# Antibody Fv variants against a DUF2845 domain-containing protein

## The starting interface

The starting design was an antibody Fv that lay across the β-strands of its target, a DUF2845 domain-containing protein from Desulfovibrionales. All structures and mutational effects were computed rather than measured.

Target sequence: MRKHFFFLALLLFFAHPAQAADMRCQGDLMTPGTIITKVRQKCGDPLWEDRIGEVKSTTRSGGERLLYITQLTYEASGGYYVLTFEGGELKQSEFFQK

Starting design: VH: QVQLVQSGAEVKKPGSSVKVSCKASGGTFKKAVVSWVRQAPGQGLEWMGWIFVVLDQTHYAQKFQGRVTITADESTSTAYMELSSLRSEDTAVYYCARRGSPDTYWGQGTLVTVSS VL: DIQMTQSPSSLSASVGDRVTITCRASQGIGKYLNWYQQKPGKAPKLLIYDASSLHSGVPSRFSGSGSGTDFTLTISSLQPEDFATYYCQQDFLRPPTFGQGTKVEIK

Folding the sequences together gives this model.
């Protein structure tokens, strides 16, 4: 690789690329399916919490309920984790390097 | 103690654009969410959008989608709101405000008058 | 979007009066409700957050209550500096939205 290509690749890091990555808190890996209360217990208070939408879901009894889409942002590992929950269940974790 | 100081009043013609600045001092700017809220003469408060500064993530009210751009410059601790295709009904005082903590701070407001 | 409806739109009161302003959300918002005070020519000032928590430096004559859809701001003994317009705001679901305001005037 020429120097110009490596320099351009480094500049692309500063364009806020996101990577799928699980956050570790107090020895536990926060993986998809983890409930939001465990994340708060293990990871503490988030830097930011946002409710960005809602979806309809079917309960085990066949009824319908409204689930909120919540994002928690944590500062950790030299960057920021954005954790997306549906109805309090972790669905996705993204890491943004500083 | 957080302070937000906005740029001065502007008079604009219909069809033009305006860019209002909001300089923060005190507190941690890059971890802030900066909101923009406007108020037409004699009327209530209307949320326009916000930026989560460190992630450079923006969200706009549907009414302003396509006409508003919110940005931030961490090096100067300054947020910006640009509103394009101005109309007379865009005449308002434009406020910046810091969100996302129990302490919310507002800028002094910037009057933008749109007239032909 | 969640609509916020304030009542009354305006009121006249005397110094010393107990003043009550209500705010109703079009859907449940838990306790994610803020109250602001605005005087003419000035920026809004946060009074109450999370429905009932007093912001730093706000006099104890201000109180907030409610959860879900129905919220109340109370001024226990109105002072001359309390003549202003008051706004509720939900920050439960994006986009955050304001009530239309309640103007408190001197009788």
């Amino acid at each position: 690789m020429r120097k110009h290509f490596f320099f351009l690749a480094l500049l692309l890091f500063f364009a806020h690329p996101a990577q799928a990555a699980d956050m570790r808190c107090q020895g536990d890996l926060m993986t998809p399916g983890t409930i939001i209360t465990k994340v708060r217990q293990k990871c503490g208070d988030p830097l930011w919490e946002d409710r960005i939408g809602e979806v309809k879901s079917t309960t085990r009894s066949g009824g319908e309920r409204l689930l909120y889409i919540t994002q928690l942002t944590y500062e950790a590992s030299g960057g920021y984790y954005v954790l997306t929950f549906e109805g309090g269940e972790l669905k996705q974790s993204e890491f943004f390097q500083k | 103690q957080v302070q937000l100081v906005q740029s001065g009043a502007e008079v604009k013609k219909p069809g033009s654009s305006v860019k209002v600045s909001c300089k923060a001092s005190g507190g941690t700017f890059k971890k802030a969410v900066v909101s923009w809220v406007r108020q037409a003469p004699g009327q209530g408060l209307e949320w326009m959008g916000w930026i989560f500064v460190v992630l450079d993530q923006t969200h706009y009210a549907q009414k302003f989608q396509g006409r508003v751009t919110i940005t931030a410059d961490e090096s100067t601790s300054t947020a910006y709101m640009e509103l394009s295709s101005l109309r007379s009904e865009d005449t308002a005082v434009y406020y910046c405000a810091r969100r996302g903590s129990p302490d919310t701070y507002w800028g002094q407001g910037t009057l933008v008058t749109v007239s032909s | 979007d969640i609509q916020m409806t304030q009542s009354p739109s305006s009121l006249s009161a005397s110094v010393g009066d107990r003043v009550t302003i209500t705010c109703r959300a079009s859907q449940g918002i838990g306790k994610y409700l803020n109250w602001y005070q605005q005087k003419p020519g000035k920026a809004p000032k946060l009074l109450i957050y999370d429905a009932s928590s007093l912001h730093s430096g706000v006099p104890s004559r201000f109180s907030g209550s409610g959860s879900g859809t129905d919220f109340t701001l109370t001024i226990s003994s109105l002072q001359p500096e309390d003549f202003a317009t008051y706004y509720c705001q939900q920050d439960f679901l994006r986009p955050p939205t304001f009530g239309q305001g309640t103007k408190v005037e001197i009788k």

HC and LC mark the binder's heavy and light chains, and numbering is sequential along each chain.

HC Val33, Trp50 and Phe52 gathered around target Trp48, while HC Lys31 paired with target Glu75, and HC Val54 and Leu55 met target Tyr80. LC Phe92 and Leu93 rested against target Arg51 and Tyr68, with LC Gln27, Tyr32 and Arg94 adding polar contacts nearby.

## CDR-L3 and the heavy-chain loops

Trial 1 introduced LC p.Leu93Asp, and predicted affinity fell steeply from that of the starting design. The leucine had nestled against target Arg51, Gly53 and Tyr68, whereas the variant could not be placed reliably. This site probably favors nonpolar packing over a carboxylate, despite the nearby arginine.

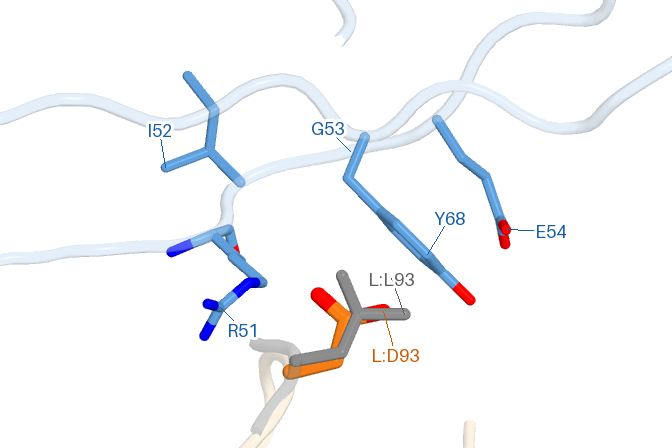
LC p.Leu93Asp is overlaid on the earlier pose, with the old side chain gray, the new one orange, and target residues including Arg51, Gly53 and Tyr68 blue. Throughout, dashed lines are the polar contacts of just the one model drawn; the description keeps to bonds found in a majority of the models.

With HC p.Phe52Ser, HC p.Gly100Leu and LC p.Arg94Leu, the trial 2 variant was predicted to rank far below the starting design. HC Phe52 had covered target Leu47, Trp48 and Thr73, and HC Gly100 had grazed that tryptophan. LC Arg94 had engaged target Asp50 by a salt bridge, Arg51 by a backbone hydrogen bond and Ile52 by packing. No dependable pose emerged, and the three effects could not be separated.

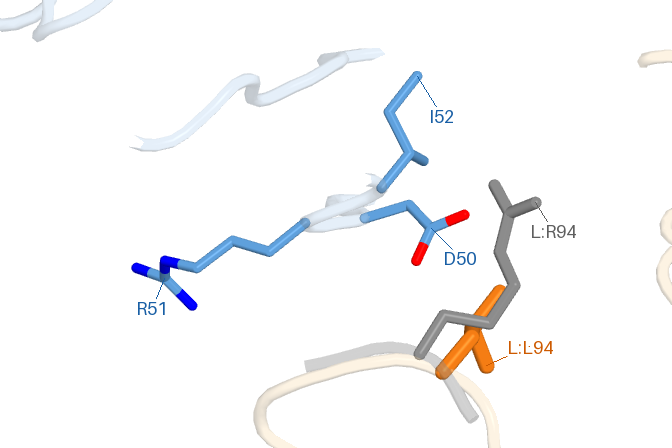
LC p.Arg94Leu is overlaid on the earlier pose beside target Asp50, Arg51 and Ile52.

Trial 3 assessed HC p.Lys31Gly, which was expected to bind much less strongly than the starting design. Lysine had leaned on target Leu47 while forming a salt bridge with target Glu75. Glycine can do neither and may also loosen the loop, which could explain why the binding mode became uncertain.

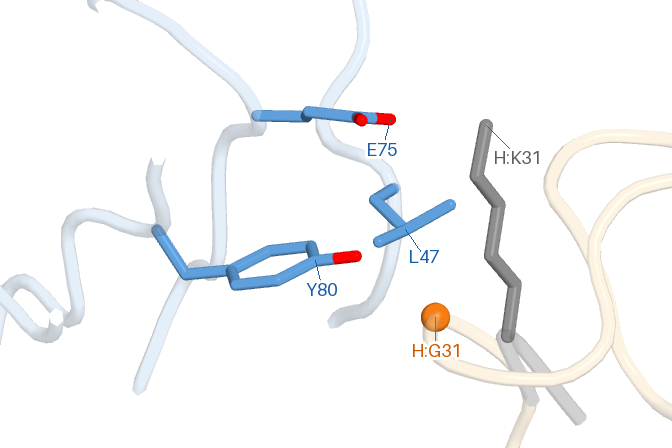
HC p.Lys31Gly is shown with target Leu47, Glu75 and Tyr80.

In trial 4, HC p.Phe52Gly brought a large decline in predicted affinity. It deleted the ring that had contacted target Leu47, Trp48 and Thr73, and the complex was no longer modelled with confidence. A gap over this largely nonpolar patch was the likely cost.

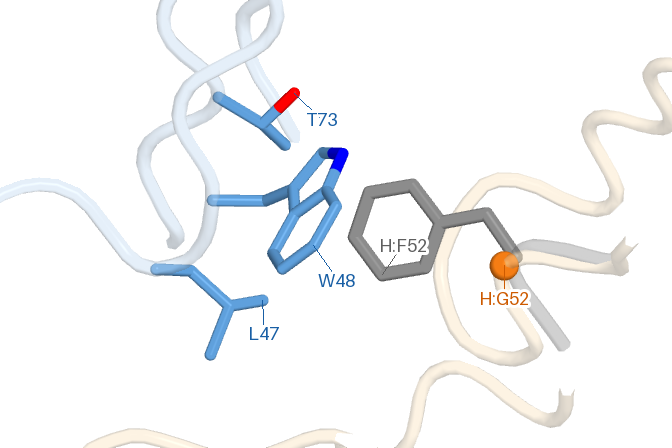
HC p.Phe52Gly is overlaid on the earlier pose beside target Leu47, Trp48 and Thr73.

With HC p.Leu55Ser in trial 5, predicted binding ranked far below that of the starting design. Leucine had lain against target Tyr80 and Phe96, but the variant had no well-defined placement. A small, polar serine presumably could not cover these aromatic rings.

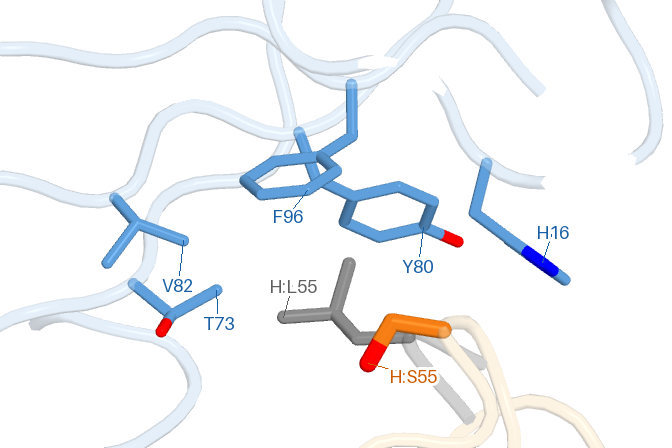
HC p.Leu55Ser is overlaid on the earlier pose near target Tyr80, Val82 and Phe96.

Trial 6 combined HC p.Phe52Trp, HC p.Val54Ala and HC p.Arg99Ser, and the variant was computed to bind much more weakly. It enlarged the ring beside target Trp48, shortened the valine touching target Tyr80 and removed an arginine that had brushed the same tryptophan. Its pose was unreliable, leaving crowding and lost packing both plausible.

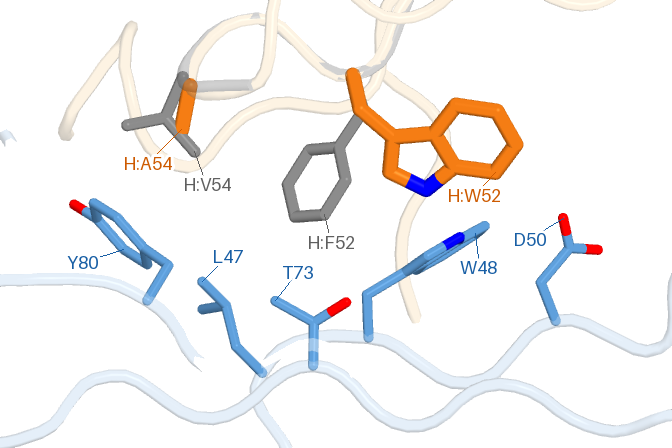
HC p.Phe52Trp and HC p.Val54Ala are overlaid on the earlier pose near target Leu47, Trp48 and Tyr80.

In trial 7, LC p.Arg94Lys lowered predicted affinity, so the starting design remained the best design so far. The variant was placed too uncertainly to tell whether the contacts with target Asp50, Arg51 and Ile52 survived. Positive charge alone was apparently insufficient at this position.

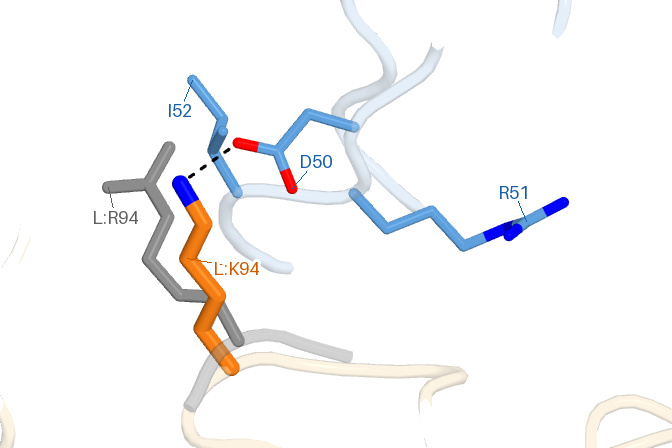
LC p.Arg94Lys is shown with target Asp50, Arg51 and Ile52.

## CDR-H3, CDR-H1 and the light-chain contacts

With HC p.Ser101Arg, the trial 8 variant was predicted to rank far above the starting design, and it became the best design so far. Neither serine nor arginine held a steady contact with the target, although LC Gln27 gained a hydrogen bond to target Glu54. An indirect effect on the loops was possible, but the local contacts did not explain the gain.

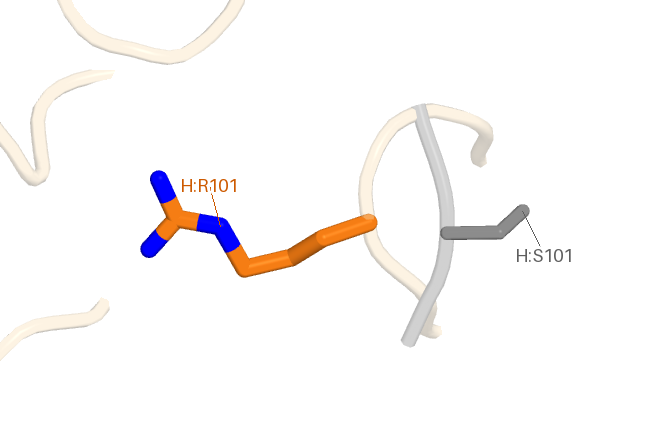
HC p.Ser101Arg is shown with no target residue close enough to be drawn.

Trial 9 assessed HC p.Lys31Leu, LC p.Gln27Glu and LC p.Gly28Asp, a combination expected to bind less strongly than the best design so far. HC Leu31 packed against target Leu47 and Tyr80 but gave up the salt bridge to target Glu75. LC Glu27 kept the hydrogen bond to target Tyr68 while bringing negative charge close to target Glu54, formerly a hydrogen-bond partner. LC Asp28, like glycine, only skimmed target Tyr68. Poorer charge matching was a likely cause, though no mutation was isolated, and none was kept.

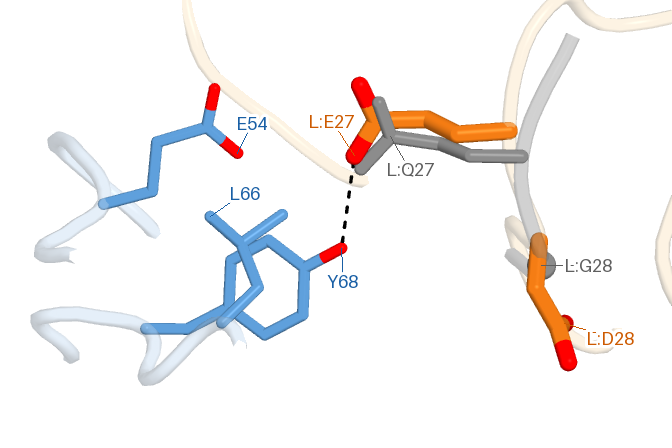
LC p.Gln27Glu and LC p.Gly28Asp are shown with target Glu54, Leu66 and Tyr68.

In trial 10, LC p.Leu93Gly caused a sharp drop in predicted affinity from the best design so far. Without the side chain that had met target Arg51, Gly53 and Tyr68, no convincing pose remained. Because glycine adds no charge, lost packing could account for both this result and that with aspartate.

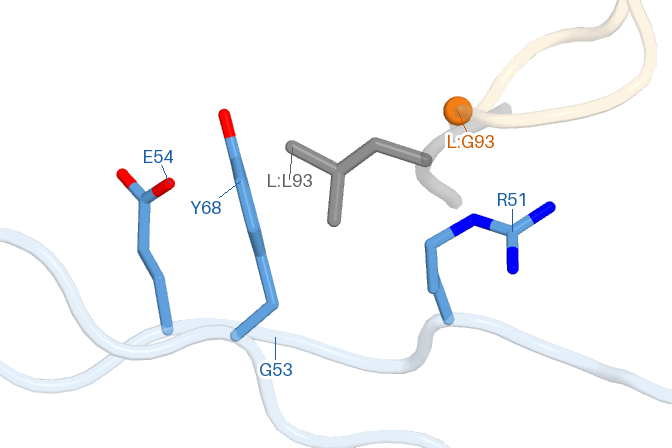
LC p.Leu93Gly is shown with target Arg51, Gly53, Glu54 and Tyr68.

With HC p.Lys30Arg in trial 11, predicted binding ranked above that of the best design so far, and the mutation was carried forward alongside HC Arg101. Lysine had sat close to the like-charged target Lys98. Arginine made only glancing contact with target Tyr80 and Lys98, while HC Val54 gained packing against the latter. Arginine is also positive, but its longer reach and more diffuse charge may have eased the repulsion.

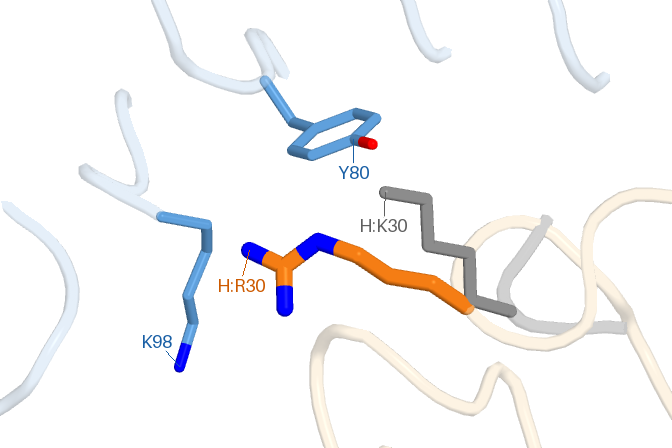
HC p.Lys30Arg is shown with target Tyr80 and Lys98.

## Packing around the target's aromatic residues

Trial 12 combined HC p.Lys31Arg, HC p.Phe52Val and HC p.Leu55Glu, and modelled binding was much weaker than for the best design so far. The replaced residues had supplied, respectively, the salt bridge to target Glu75, the ring against target Trp48 and the cover over target Tyr80 and Phe96. The variant could not be positioned reliably. Reduced bulk and a carboxylate facing aromatic rings may both have contributed.

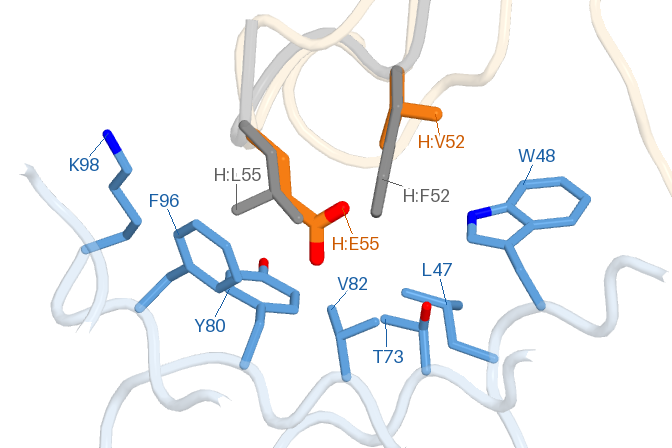
HC p.Leu55Glu and HC p.Phe52Val are overlaid on the earlier pose near target Trp48, Tyr80 and Phe96.

In trial 13, LC p.Leu93His produced a large decline in predicted affinity. Leucine's fit against target Arg51, Gly53 and Tyr68 again gave way to an uncertain pose. Histidine has bulk but is flat and polar, suggesting that shape and hydrophobicity mattered as well as size.

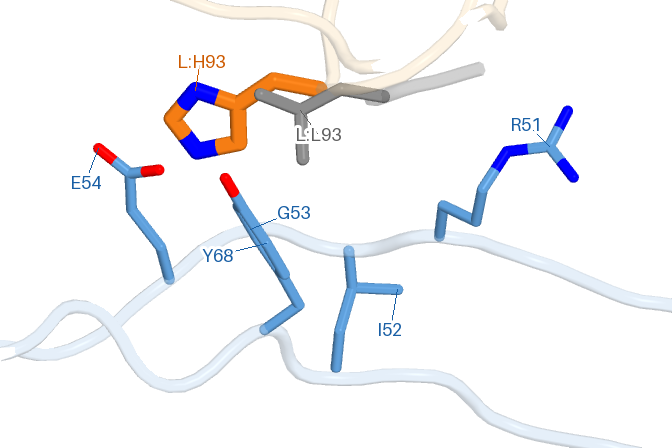
LC p.Leu93His is shown with target Arg51, Gly53 and Tyr68.

With HC p.Val33Ile, HC p.Leu55Ile and LC p.Arg94Gln, the trial 14 variant was predicted to rank above the best design so far, and all three mutations were retained. HC Ile33 still met target Trp48, and HC Ile55 still met target Tyr80 and Phe96. LC Gln94 lost the salt bridge to target Asp50 but preserved the backbone hydrogen bond to target Arg51 and the packing against target Ile52.

Elsewhere, HC Phe52 reached target Tyr80, HC Gln57 hydrogen-bonded to target Gln71 and HC His59 settled against target Ile52, while LC Tyr32 lost its hydrogen bond to target Arg51. A closer heavy-chain fit may have outweighed the losses, although no single mutation could be credited.

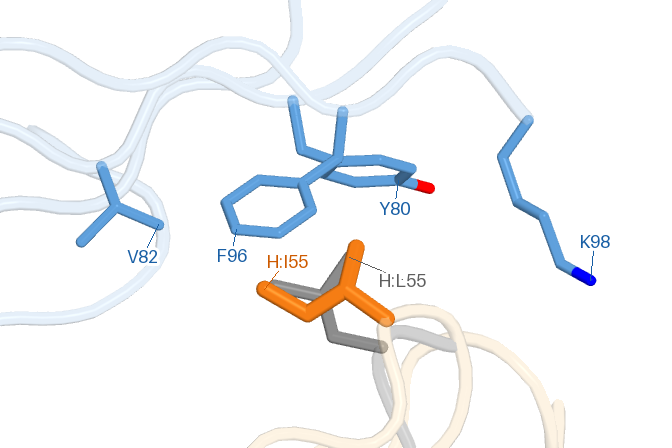
HC p.Leu55Ile is shown with target Tyr80, Val82, Phe96 and Lys98.

Trial 15 assessed HC p.Arg30Lys, HC p.Ile33Val and HC p.Ile55Leu, and the variant was expected to bind less strongly than the best design so far. HC Val33 and Leu55 kept the same aromatic partners, but HC Lys30 made no stable contact and HC Phe52 lost touch with target Tyr80. A regained hydrogen bond between LC Gln27 and target Glu54 apparently did not compensate. The three replaced residues therefore seemed useful as a group when LC Gln94 was present.

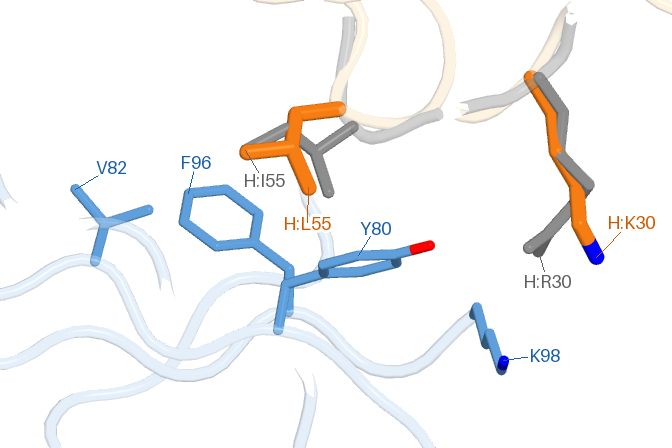
HC p.Ile55Leu and HC p.Arg30Lys are shown with target Tyr80, Phe96 and Lys98.

## The interface as a whole

The best design overall came from trial 14 and was predicted to bind far better than the starting design. It carried HC p.Lys30Arg, HC p.Val33Ile, HC p.Leu55Ile, HC p.Ser101Arg and LC p.Arg94Gln. Its confidently modelled interface also included salt bridges from HC Arg99 to target Asp50 and from framework HC Glu74 to target Lys98.

Final design: VH: QVQLVQSGAEVKKPGSSVKVSCKASGGTFRKAIVSWVRQAPGQGLEWMGWIFVVIDQTHYAQKFQGRVTITADESTSTAYMELSSLRSEDTAVYYCARRGRPDTYWGQGTLVTVSS VL: DIQMTQSPSSLSASVGDRVTITCRASQGIGKYLNWYQQKPGKAPKLLIYDASSLHSGVPSRFSGSGSGTDFTLTISSLQPEDFATYYCQQDFLQPPTFGQGTKVEIK

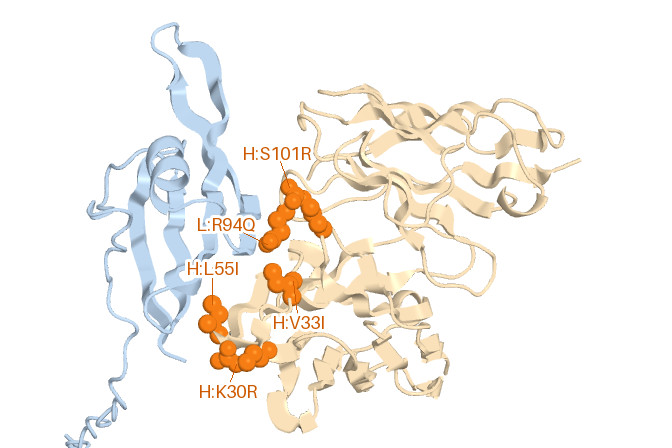
The final complex is shown with the target pale blue, the binder pale orange and the side chains that differ from the start as orange spheres.

The predictions favored nonpolar cover over the target's exposed strands: phenylalanine at HC 52 against target Leu47 and Trp48, a branched aliphatic residue at HC 55 against target Tyr80 and Phe96, and leucine at LC 93 against target Arg51 and Tyr68. Around these, they favored lysine at HC 31 opposite target Glu75 and arginine at HC 30 and HC 101, the latter without a steady contact. Glutamine at LC 94, which kept the backbone hydrogen bond without a charge, was favored together with isoleucines at HC 33 and HC 55. They disfavored small or polar replacements at the main packing positions, glycine at HC 31, lysine at LC 94 and, less certainly, added negative charge near target Glu54.